The target is a sporulation protein from Clostridia.

Target sequence: MREIVRDTALELELPAYVVYDMPHIELDGDRRILFERHHGILEYNDTRICIAARDTVVCIDGSGLRLCAMNATELSVAGEIESIVFEKRKSGG

Starting antibody Fv, with heavy (HC) and light (LC) chains each numbered sequentially: VH: EVQLVESGGGLVQPGGSLRLSCAASGFTFSKYAMHWVRQAPGKGLEWVGWILADIGFTNYADSVKGRFTISADTSKNTAYLQMNSLRAEDTAVYYCARGDNSDGLLYALNTPFGYWGQGTLVTVSS VL: DIQMTQSPSSLSASVGDRVTITCRASQDIYNDLAWYQQKPGKAPKLLIYSASSLESGVPSRFSGSGSGTDFTLTISSLQPEDFATYYCQQYDSEPFTFGQGTKVEIK

In silico complex, binder last:
Amino acid sequence: MREIVRDTALELELPAYVVYDMPHIELDGDRRILFERHHGILEYNDTRICIAARDTVVCIDGSGLRLCAMNATELSVAGEIESIVFEKRKSGG
Amino acid sequence: EVQLVESGGGLVQPGGSLRLSCAASGFTFSKYAMHWVRQAPGKGLEWVGWILADIGFTNYADSVKGRFTISADTSKNTAYLQMNSLRAEDTAVYYCARGDNSDGLLYALNTPFGYWGQGTLVTVSS
Amino acid sequence: DIQMTQSPSSLSASVGDRVTITCRASQDIYNDLAWYQQKPGKAPKLLIYSASSLESGVPSRFSGSGSGTDFTLTISSLQPEDFATYYCQQYDSEPFTFGQGTKVEIK
Repeated sequence: MREIVRDTALELELPAYVVYDMPHIELDGDRRILFERHHGILEYNDTRICIAARDTVVCIDGSGLRLCAMNATELSVAGEIESIVFEKRKSGG
Repeated sequence: EVQLVESGGGLVQPGGSLRLSCAASGFTFSKYAMHWVRQAPGKGLEWVGWILADIGFTNYADSVKGRFTISADTSKNTAYLQMNSLRAEDTAVYYCARGDNSDGLLYALNTPFGYWGQGTLVTVSS
Repeated sequence: DIQMTQSPSSLSASVGDRVTITCRASQDIYNDLAWYQQKPGKAPKLLIYSASSLESGVPSRFSGSGSGTDFTLTISSLQPEDFATYYCQQYDSEPFTFGQGTKVEIK
């Protein structure tokens, strides 16, 4: 069931990721990414990390890239981040 | 042919320790999440923890956290479960199981368990 | 933790019967659900993944359905080798929890 809660004083909504199983991403500048609701990793090296989600792939390009933490719910990437690109995930996932 | 073989089970007193092994063959086990799952006699299945040996991450169920440690020796294609401070409720058949890397995934945790070993019995009794 | 509740806990059936087992998750797990078969003294065997996808080598009489919180395993025509205990498992989030099991017995 989807429930939309709006509070104009706080400008908050029920996050779309609750309804659509979408990732939630937090950035600490260009040095760290926290990625919630991932479905695994498609590509992993020190210049490129591609993270799968239900309907998207999030590709991070940079230098010195590495995973700092990972579990079934979230992961974090550290390094010098140069770009983040969102792509549609192929059907069948 | 993918095979998983557990060993190291036996009888141990409460408070004791035991180390289980999961020898893998037919695949490069360090590329998969390797799970431990246990089943108490006459009971259901309980997930214990996993290791992603290639990148060195682990996690555990709350019931065993702090007492059990999962490790691996990639040169032997073998995962280990070190069980310390054993309790009667830890009595179970312990299985190792392999996660999945379909759809081009390198590292995935949210997967079914397609391959299981035969299990090894651990009995914790005075 | 996501609790997985199976119904029934046991059932008796004859060869040729249609058997339905249900599994309910305590929260939305999308389609991250597997079904396993376990015979006495043996390891579990994966039957169904992603709620409805049949694992390679599993007979087509097994099928799965559902999404979200309510899931069903169906055996369309029970065979002698199908008398076993069946478990559902969610793999949406840790801990990866199993249902308590459904024992299918000879009537």

All structures and binding effects here are computed predictions, and none comes from an experiment.

Q: What does HC p.Phe57Leu do to the starting design, which serves as the first template?

A: Predicted binding is much weaker. In CDR-H2, HC Phe57 lies along the target strand formed by Leu67, Cys68, Ala69 and Met70, whereas leucine reaches only Met70. A broad, flat ring probably covers this strand better than a smaller, branched side chain can. The template stays.

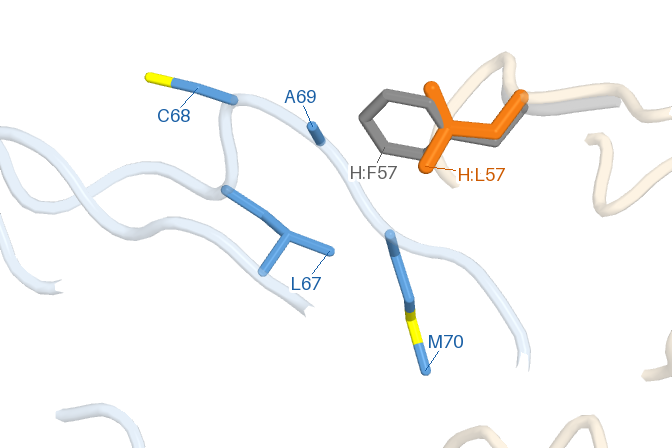
HC p.Phe57Leu beside target Leu67 to Met70, with the old side chain gray, the new one orange and target residues blue. Throughout, dashed lines are the polar contacts of just the one model drawn; the description keeps to bonds found in a majority of the models.

Q: How does HC p.Phe57Tyr/p.Gly104Asp/p.Leu106Gln fare?

A: The modelled interaction gets much weaker, and the mutations are dropped. In the template's CDR-H3, HC Gly104 grazes target Leu42, while HC Leu106 rests against Leu42 and Glu43 and forms a backbone hydrogen bond with Ile41. All three replacements add polarity near hydrophobic surface, which may be costly. However, the candidate has no reliable modelled placement, so its contacts cannot explain the result.

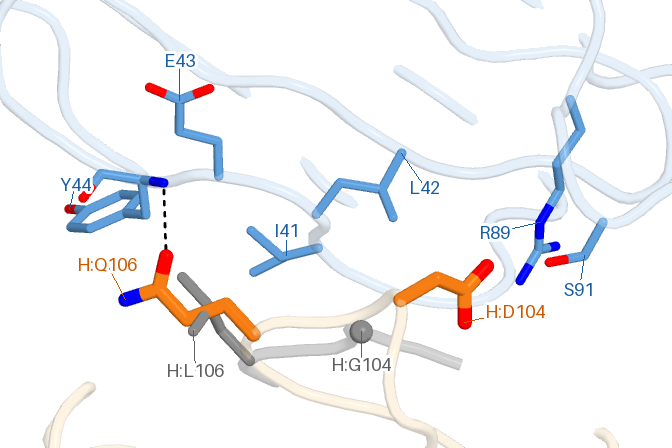
HC p.Gly104Asp/p.Leu106Gln with target Ile41 to Tyr44, Arg89 and Ser91.

Q: What follows from HC p.Leu105Met/p.Leu109Pro in CDR-H3?

A: Predicted binding is stronger, and this candidate becomes the template. HC Leu105 touched target Gly40 and Leu42; the longer, flexible methionine also reaches His39, Ile41 and Ala52. HC Pro109 keeps the contact with target Met70 but trades Asn71 and Ala72 for His38, and neighboring HC Asn110 gains a hydrogen bond to the His38 backbone. Methionine may fill the surface better while proline steadies the loop, though this candidate cannot separate their effects.

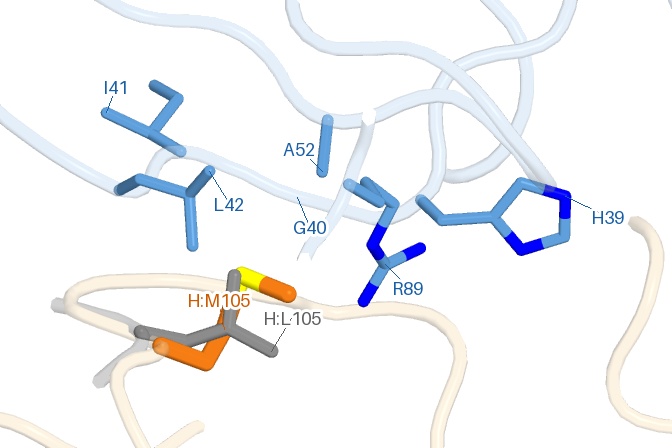
HC p.Leu105Met among target His39 to Leu42, Ala52 and Arg89.

Q: What happens with HC p.Phe57Trp/p.Gly104Leu?

A: The modelled interaction becomes far weaker, so the template stands. HC Trp57 covers the same strand as phenylalanine and adds a hydrogen bond to the target Met70 backbone. HC Leu104 makes no lasting contact, and HC Met105 beside it loses target His39 and Gly40. Replacing glycine may distort the loop, but either mutation could be responsible.

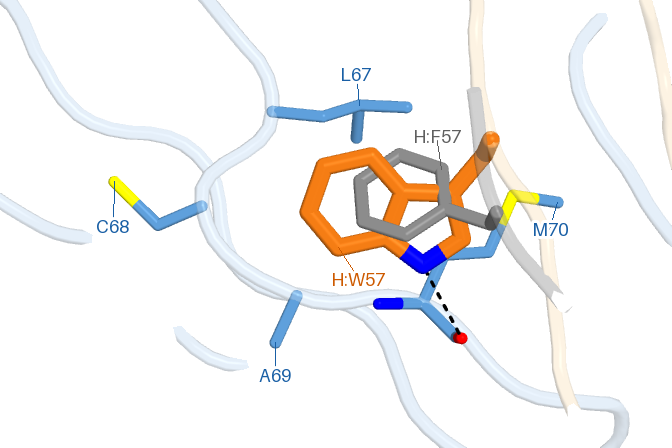
HC p.Phe57Trp against target Leu67 to Met70.

Q: How does HC p.Asp103Glu compare?

A: Predicted binding is essentially unchanged, and the mutation is not kept. Neither acidic side chain holds a steady target contact in this CDR-H3 setting. Contacts appear elsewhere, including a salt bridge from LC Asp92 to target Arg37, without an overall gain.

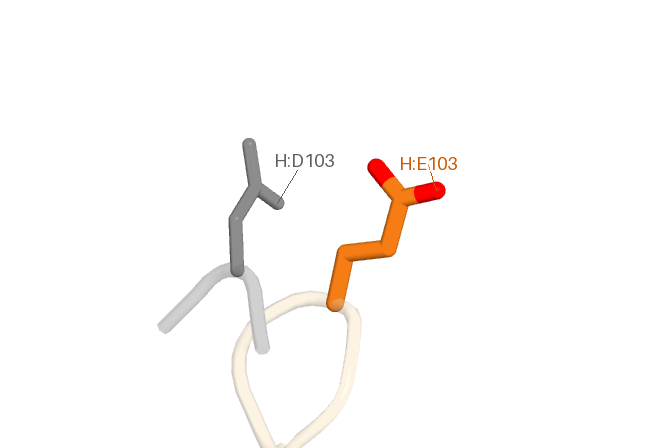
HC p.Asp103Glu, with no target residue near enough to draw.

Q: What is the effect of HC p.Ile55Leu in CDR-H2?

A: The modelled interaction gets stronger, making this the new template. Isoleucine touched target Tyr44, and leucine touches both Tyr44 and Leu67. HC Tyr107 also regains a contact with target Ile41. Leucine branches farther from the backbone, which plausibly helps it bridge these hydrophobic residues on separate strands.

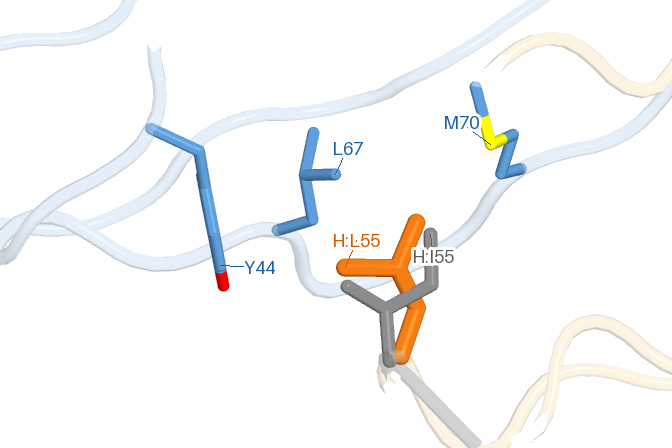
HC p.Ile55Leu near target Tyr44, Leu67 and Met70.

Q: What comes of HC p.Asn59Thr with LC p.Glu94Ile/p.Phe96Met?

A: Predicted binding is much weaker, and the template is retained. HC Thr59 in CDR-H2 settles against target Asn71, which asparagine only brushed. In CDR-L3, however, LC Ile94 loses glutamate's contact with Asn71 and its hydrogen bond to the target Ala72 backbone, which a hydrocarbon side chain cannot make. LC Met96 also loses phenylalanine's contact with Ala72. A looser hold on this target loop is a likely cause.

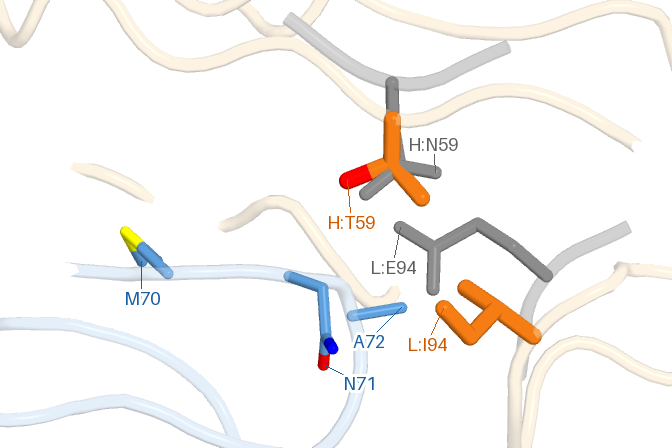
HC p.Asn59Thr and LC p.Glu94Ile around target Met70, Asn71 and Ala72.

Q: What does HC p.Pro109Leu do on its own?

A: Restoring leucine makes the modelled interaction weaker, so proline stays. HC Leu109 returns to target Met70, Asn71 and Ala72 and leaves His38. Meanwhile, HC Tyr107 loses its backbone hydrogen bond to target Ile41, and HC Met105 and Leu106 lose His39 and Glu43, respectively. These losses suggest that proline's rigid ring positions the surrounding loop.

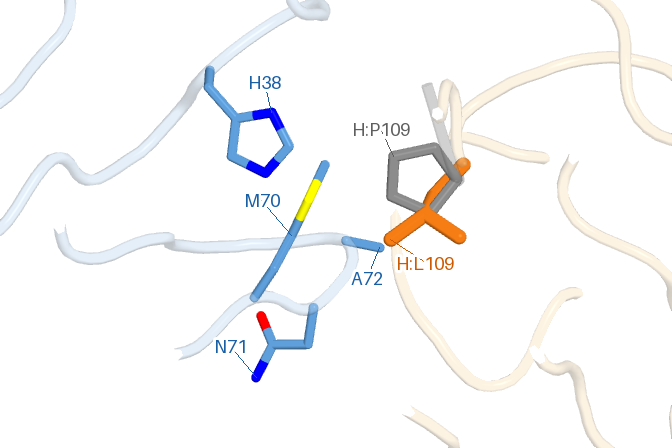
HC p.Pro109Leu with target His38 and Met70 to Ala72.

Q: How does HC p.Asn110His with LC p.Phe96Leu turn out?

A: Predicted binding is far weaker, and neither mutation is kept. HC Asn110 hydrogen-bonds to the backbones of target His38 and Ala72. Histidine keeps the Ala72 bond and touches Thr73 but loses the His38 bond, while LC Leu96 falls out of contact with Ala72. The compact amide may link the target loops better, although losing the aromatic ring could matter as much.

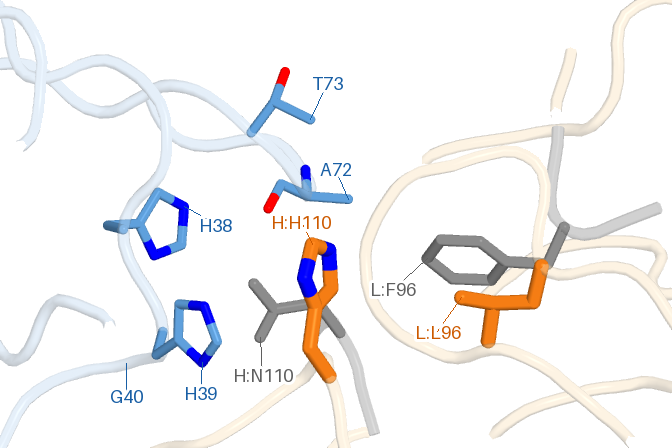
HC p.Asn110His and LC p.Phe96Leu near target His38 to Gly40, Ala72 and Thr73.

Q: What results from HC p.Ser102Tyr/p.Leu106Ile/p.Thr111His, all in CDR-H3?

A: The modelled interaction gets stronger, and all three mutations enter the template. HC Ile106 keeps leucine's backbone bond to target Ile41 and its contacts from Leu42 to Tyr44, and now packs against Ile41 too. Isoleucine's preference for extended backbones may suit this strand pairing. HC His111 hydrogen-bonds to the target His39 backbone, where threonine had no steady contact, and HC Asp103 gains a salt bridge to target Arg89. HC Tyr102, like serine, makes no stable contact. No single mutation can take the credit.

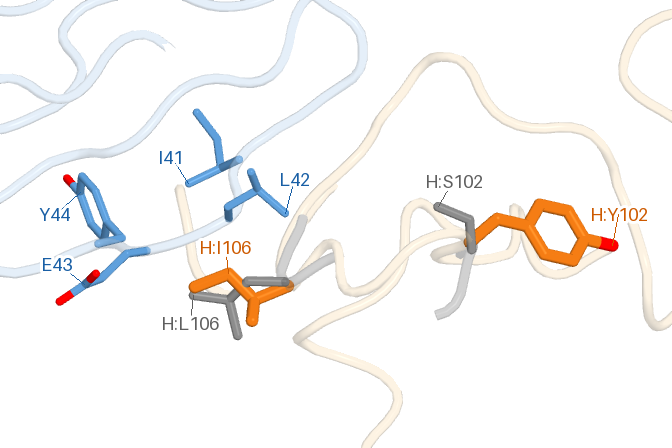
HC p.Ser102Tyr/p.Leu106Ile with target Ile41 to Tyr44.

Q: What does HC p.Pro109Leu do in this template?

A: Here predicted binding is much weaker, and proline is retained. Leucine again exchanges target His38 for Asn71 and Ala72. HC Ile106 loses target Leu42 and Glu43, and the HC Asp103 salt bridge disappears, supporting the inference that proline organizes CDR-H3.

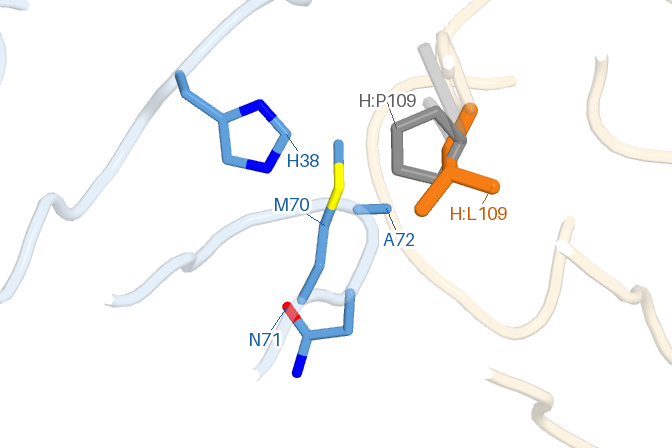
HC p.Pro109Leu beside target His38, Met70, Asn71 and Ala72.

Q: How does HC p.Ile106Val/p.Tyr107Val perform?

A: The modelled interaction gets far weaker, leaving the template in place. HC Val106 loses the backbone bond to target Ile41 and touches only Gly40 and Leu42. HC Val107 keeps its backbone bond but loses tyrosine's packing against target Ile41 and Tyr44. Valine also favors strands, so side-chain size probably matters at one or both positions.

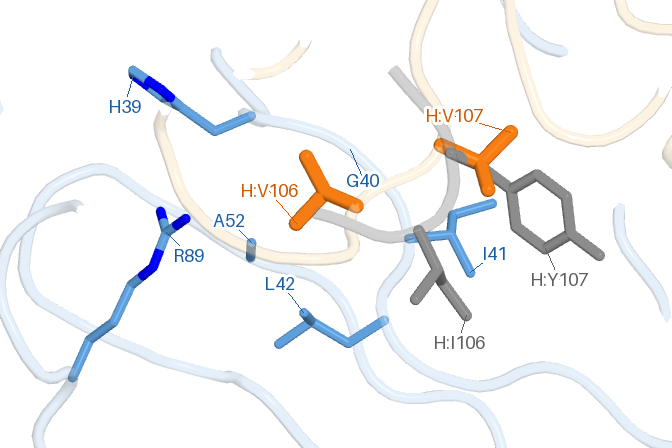
HC p.Ile106Val/p.Tyr107Val near target His39 to Leu42, Ala52 and Arg89, with the old binder overlaid on the new pose.

Q: What happens with HC p.Trp50His and LC p.Asp32Glu/p.Glu94Asn?

A: Predicted binding is much weaker, and the candidate is set aside. HC His50 in CDR-H2 loses tryptophan's light contact with target Met70 and Asn71. In CDR-L1, LC Glu32 hydrogen-bonds to target His39 in place of aspartate's salt bridge to Arg54, and LC Asn31 loses its Arg54 bond as well. LC Asn94 keeps the bond to target Ala72 without glutamate's packing. Any of these losses may contribute.

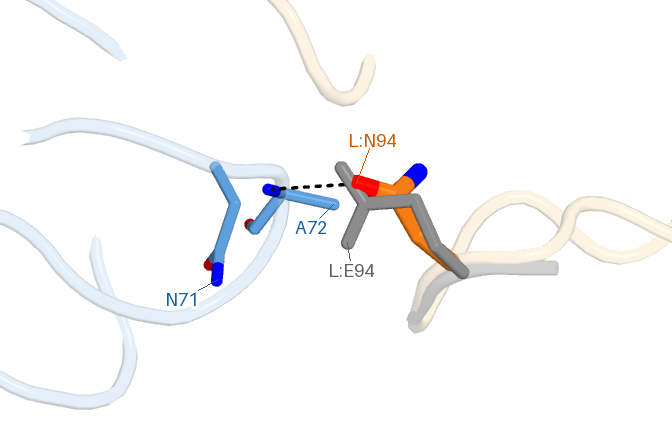
LC p.Glu94Asn beside target Asn71 and Ala72.

Q: What about HC p.Met105Leu/p.Ile106Leu with LC p.Glu94Asp?

A: The modelled interaction is far weaker, so the template holds. HC Leu105 loses target Gly40 and Ile41, HC Leu106 retains only its backbone bond, and the shorter LC Asp94 loses target Asn71. HC Tyr107 also gives up its bond to target Ile41. Each swap preserves chemical character, which suggests that shape and reach matter too.

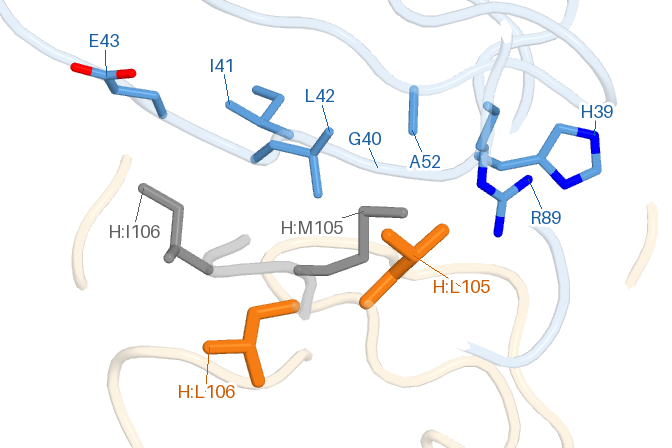
HC p.Met105Leu/p.Ile106Leu with target His39 to Glu43, Ala52 and Arg89.

Q: What does HC p.Ile106Gln do alone?

A: Predicted binding gets much weaker, and isoleucine stays. Glutamine keeps the backbone bond to target Ile41 but loses all packing from Ile41 to Tyr44. HC Tyr107 and His111 also lose their bonds to the target backbone. Hydrophobic packing here seems to help hold the loop against the strand.

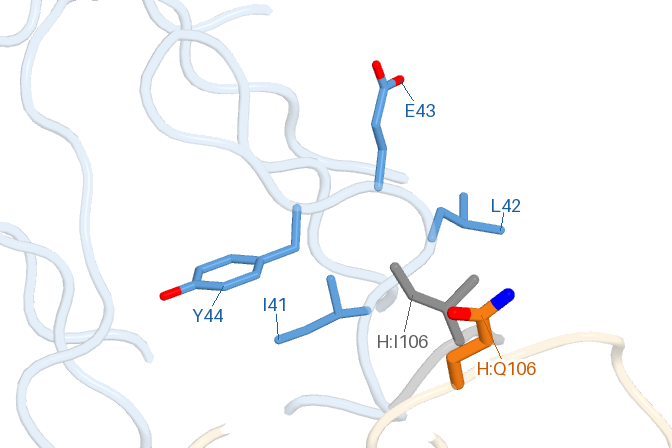
HC p.Ile106Gln alongside target Ile41 to Tyr44.

Q: How does HC p.Leu55Phe compare?

A: The modelled interaction is about the same, and leucine is kept. Phenylalanine touches target Tyr44 and Leu67 just as leucine does. Reaching both appears to be what counts, with no evident benefit from the ring.

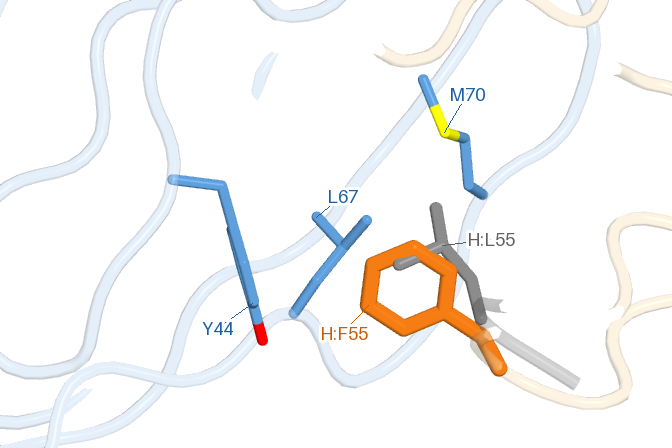
HC p.Leu55Phe near target Tyr44, Leu67 and Met70.

The best design carries HC p.Ile55Leu/p.Ser102Tyr/p.Leu105Met/p.Leu106Ile/p.Leu109Pro/p.Thr111His with the original LC. Its predicted binding is much stronger than that of the starting design, and its interface is modelled with confidence.

Final sequence: VH: EVQLVESGGGLVQPGGSLRLSCAASGFTFSKYAMHWVRQAPGKGLEWVGWILADLGFTNYADSVKGRFTISADTSKNTAYLQMNSLRAEDTAVYYCARGDNYDGMIYAPNHPFGYWGQGTLVTVSS VL: DIQMTQSPSSLSASVGDRVTITCRASQDIYNDLAWYQQKPGKAPKLLIYSASSLESGVPSRFSGSGSGTDFTLTISSLQPEDFATYYCQQYDSEPFTFGQGTKVEIK

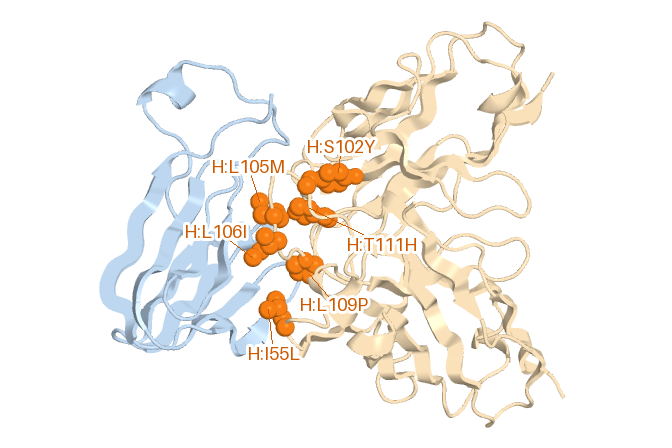
The final complex, with the target pale blue, the binder pale orange and side chains that differ from the start as orange spheres.

The predictions favor a CDR-H3 that pairs its backbone with target Ile41 and covers the surrounding strand with hydrophobic side chains: flexible HC Met105, branched HC Ile106 and aromatic HC Tyr107. Rigid HC Pro109 appears to position this loop, while polar HC Asn110 and His111 bond to the target backbone. In CDR-H2, the models favor phenylalanine at HC 57 along target Leu67 to Met70, and leucine or phenylalanine at HC 55 to span Tyr44 and Leu67.

Around this core, the preferred model pairs HC Asp103 with target Arg89, LC Asp32 with Arg54 and LC Tyr30 with Arg37, while LC Glu94 and Phe96 hold target Ala72. None of these pairings is tested in isolation.

Single mutations argue against leucine at HC 57 or 109 and glutamine at HC 106. Combined mutations suggest, less certainly, keeping HC Gly104 and avoiding smaller side chains at HC 106 and 107 or replacements for LC Glu94 and Phe96.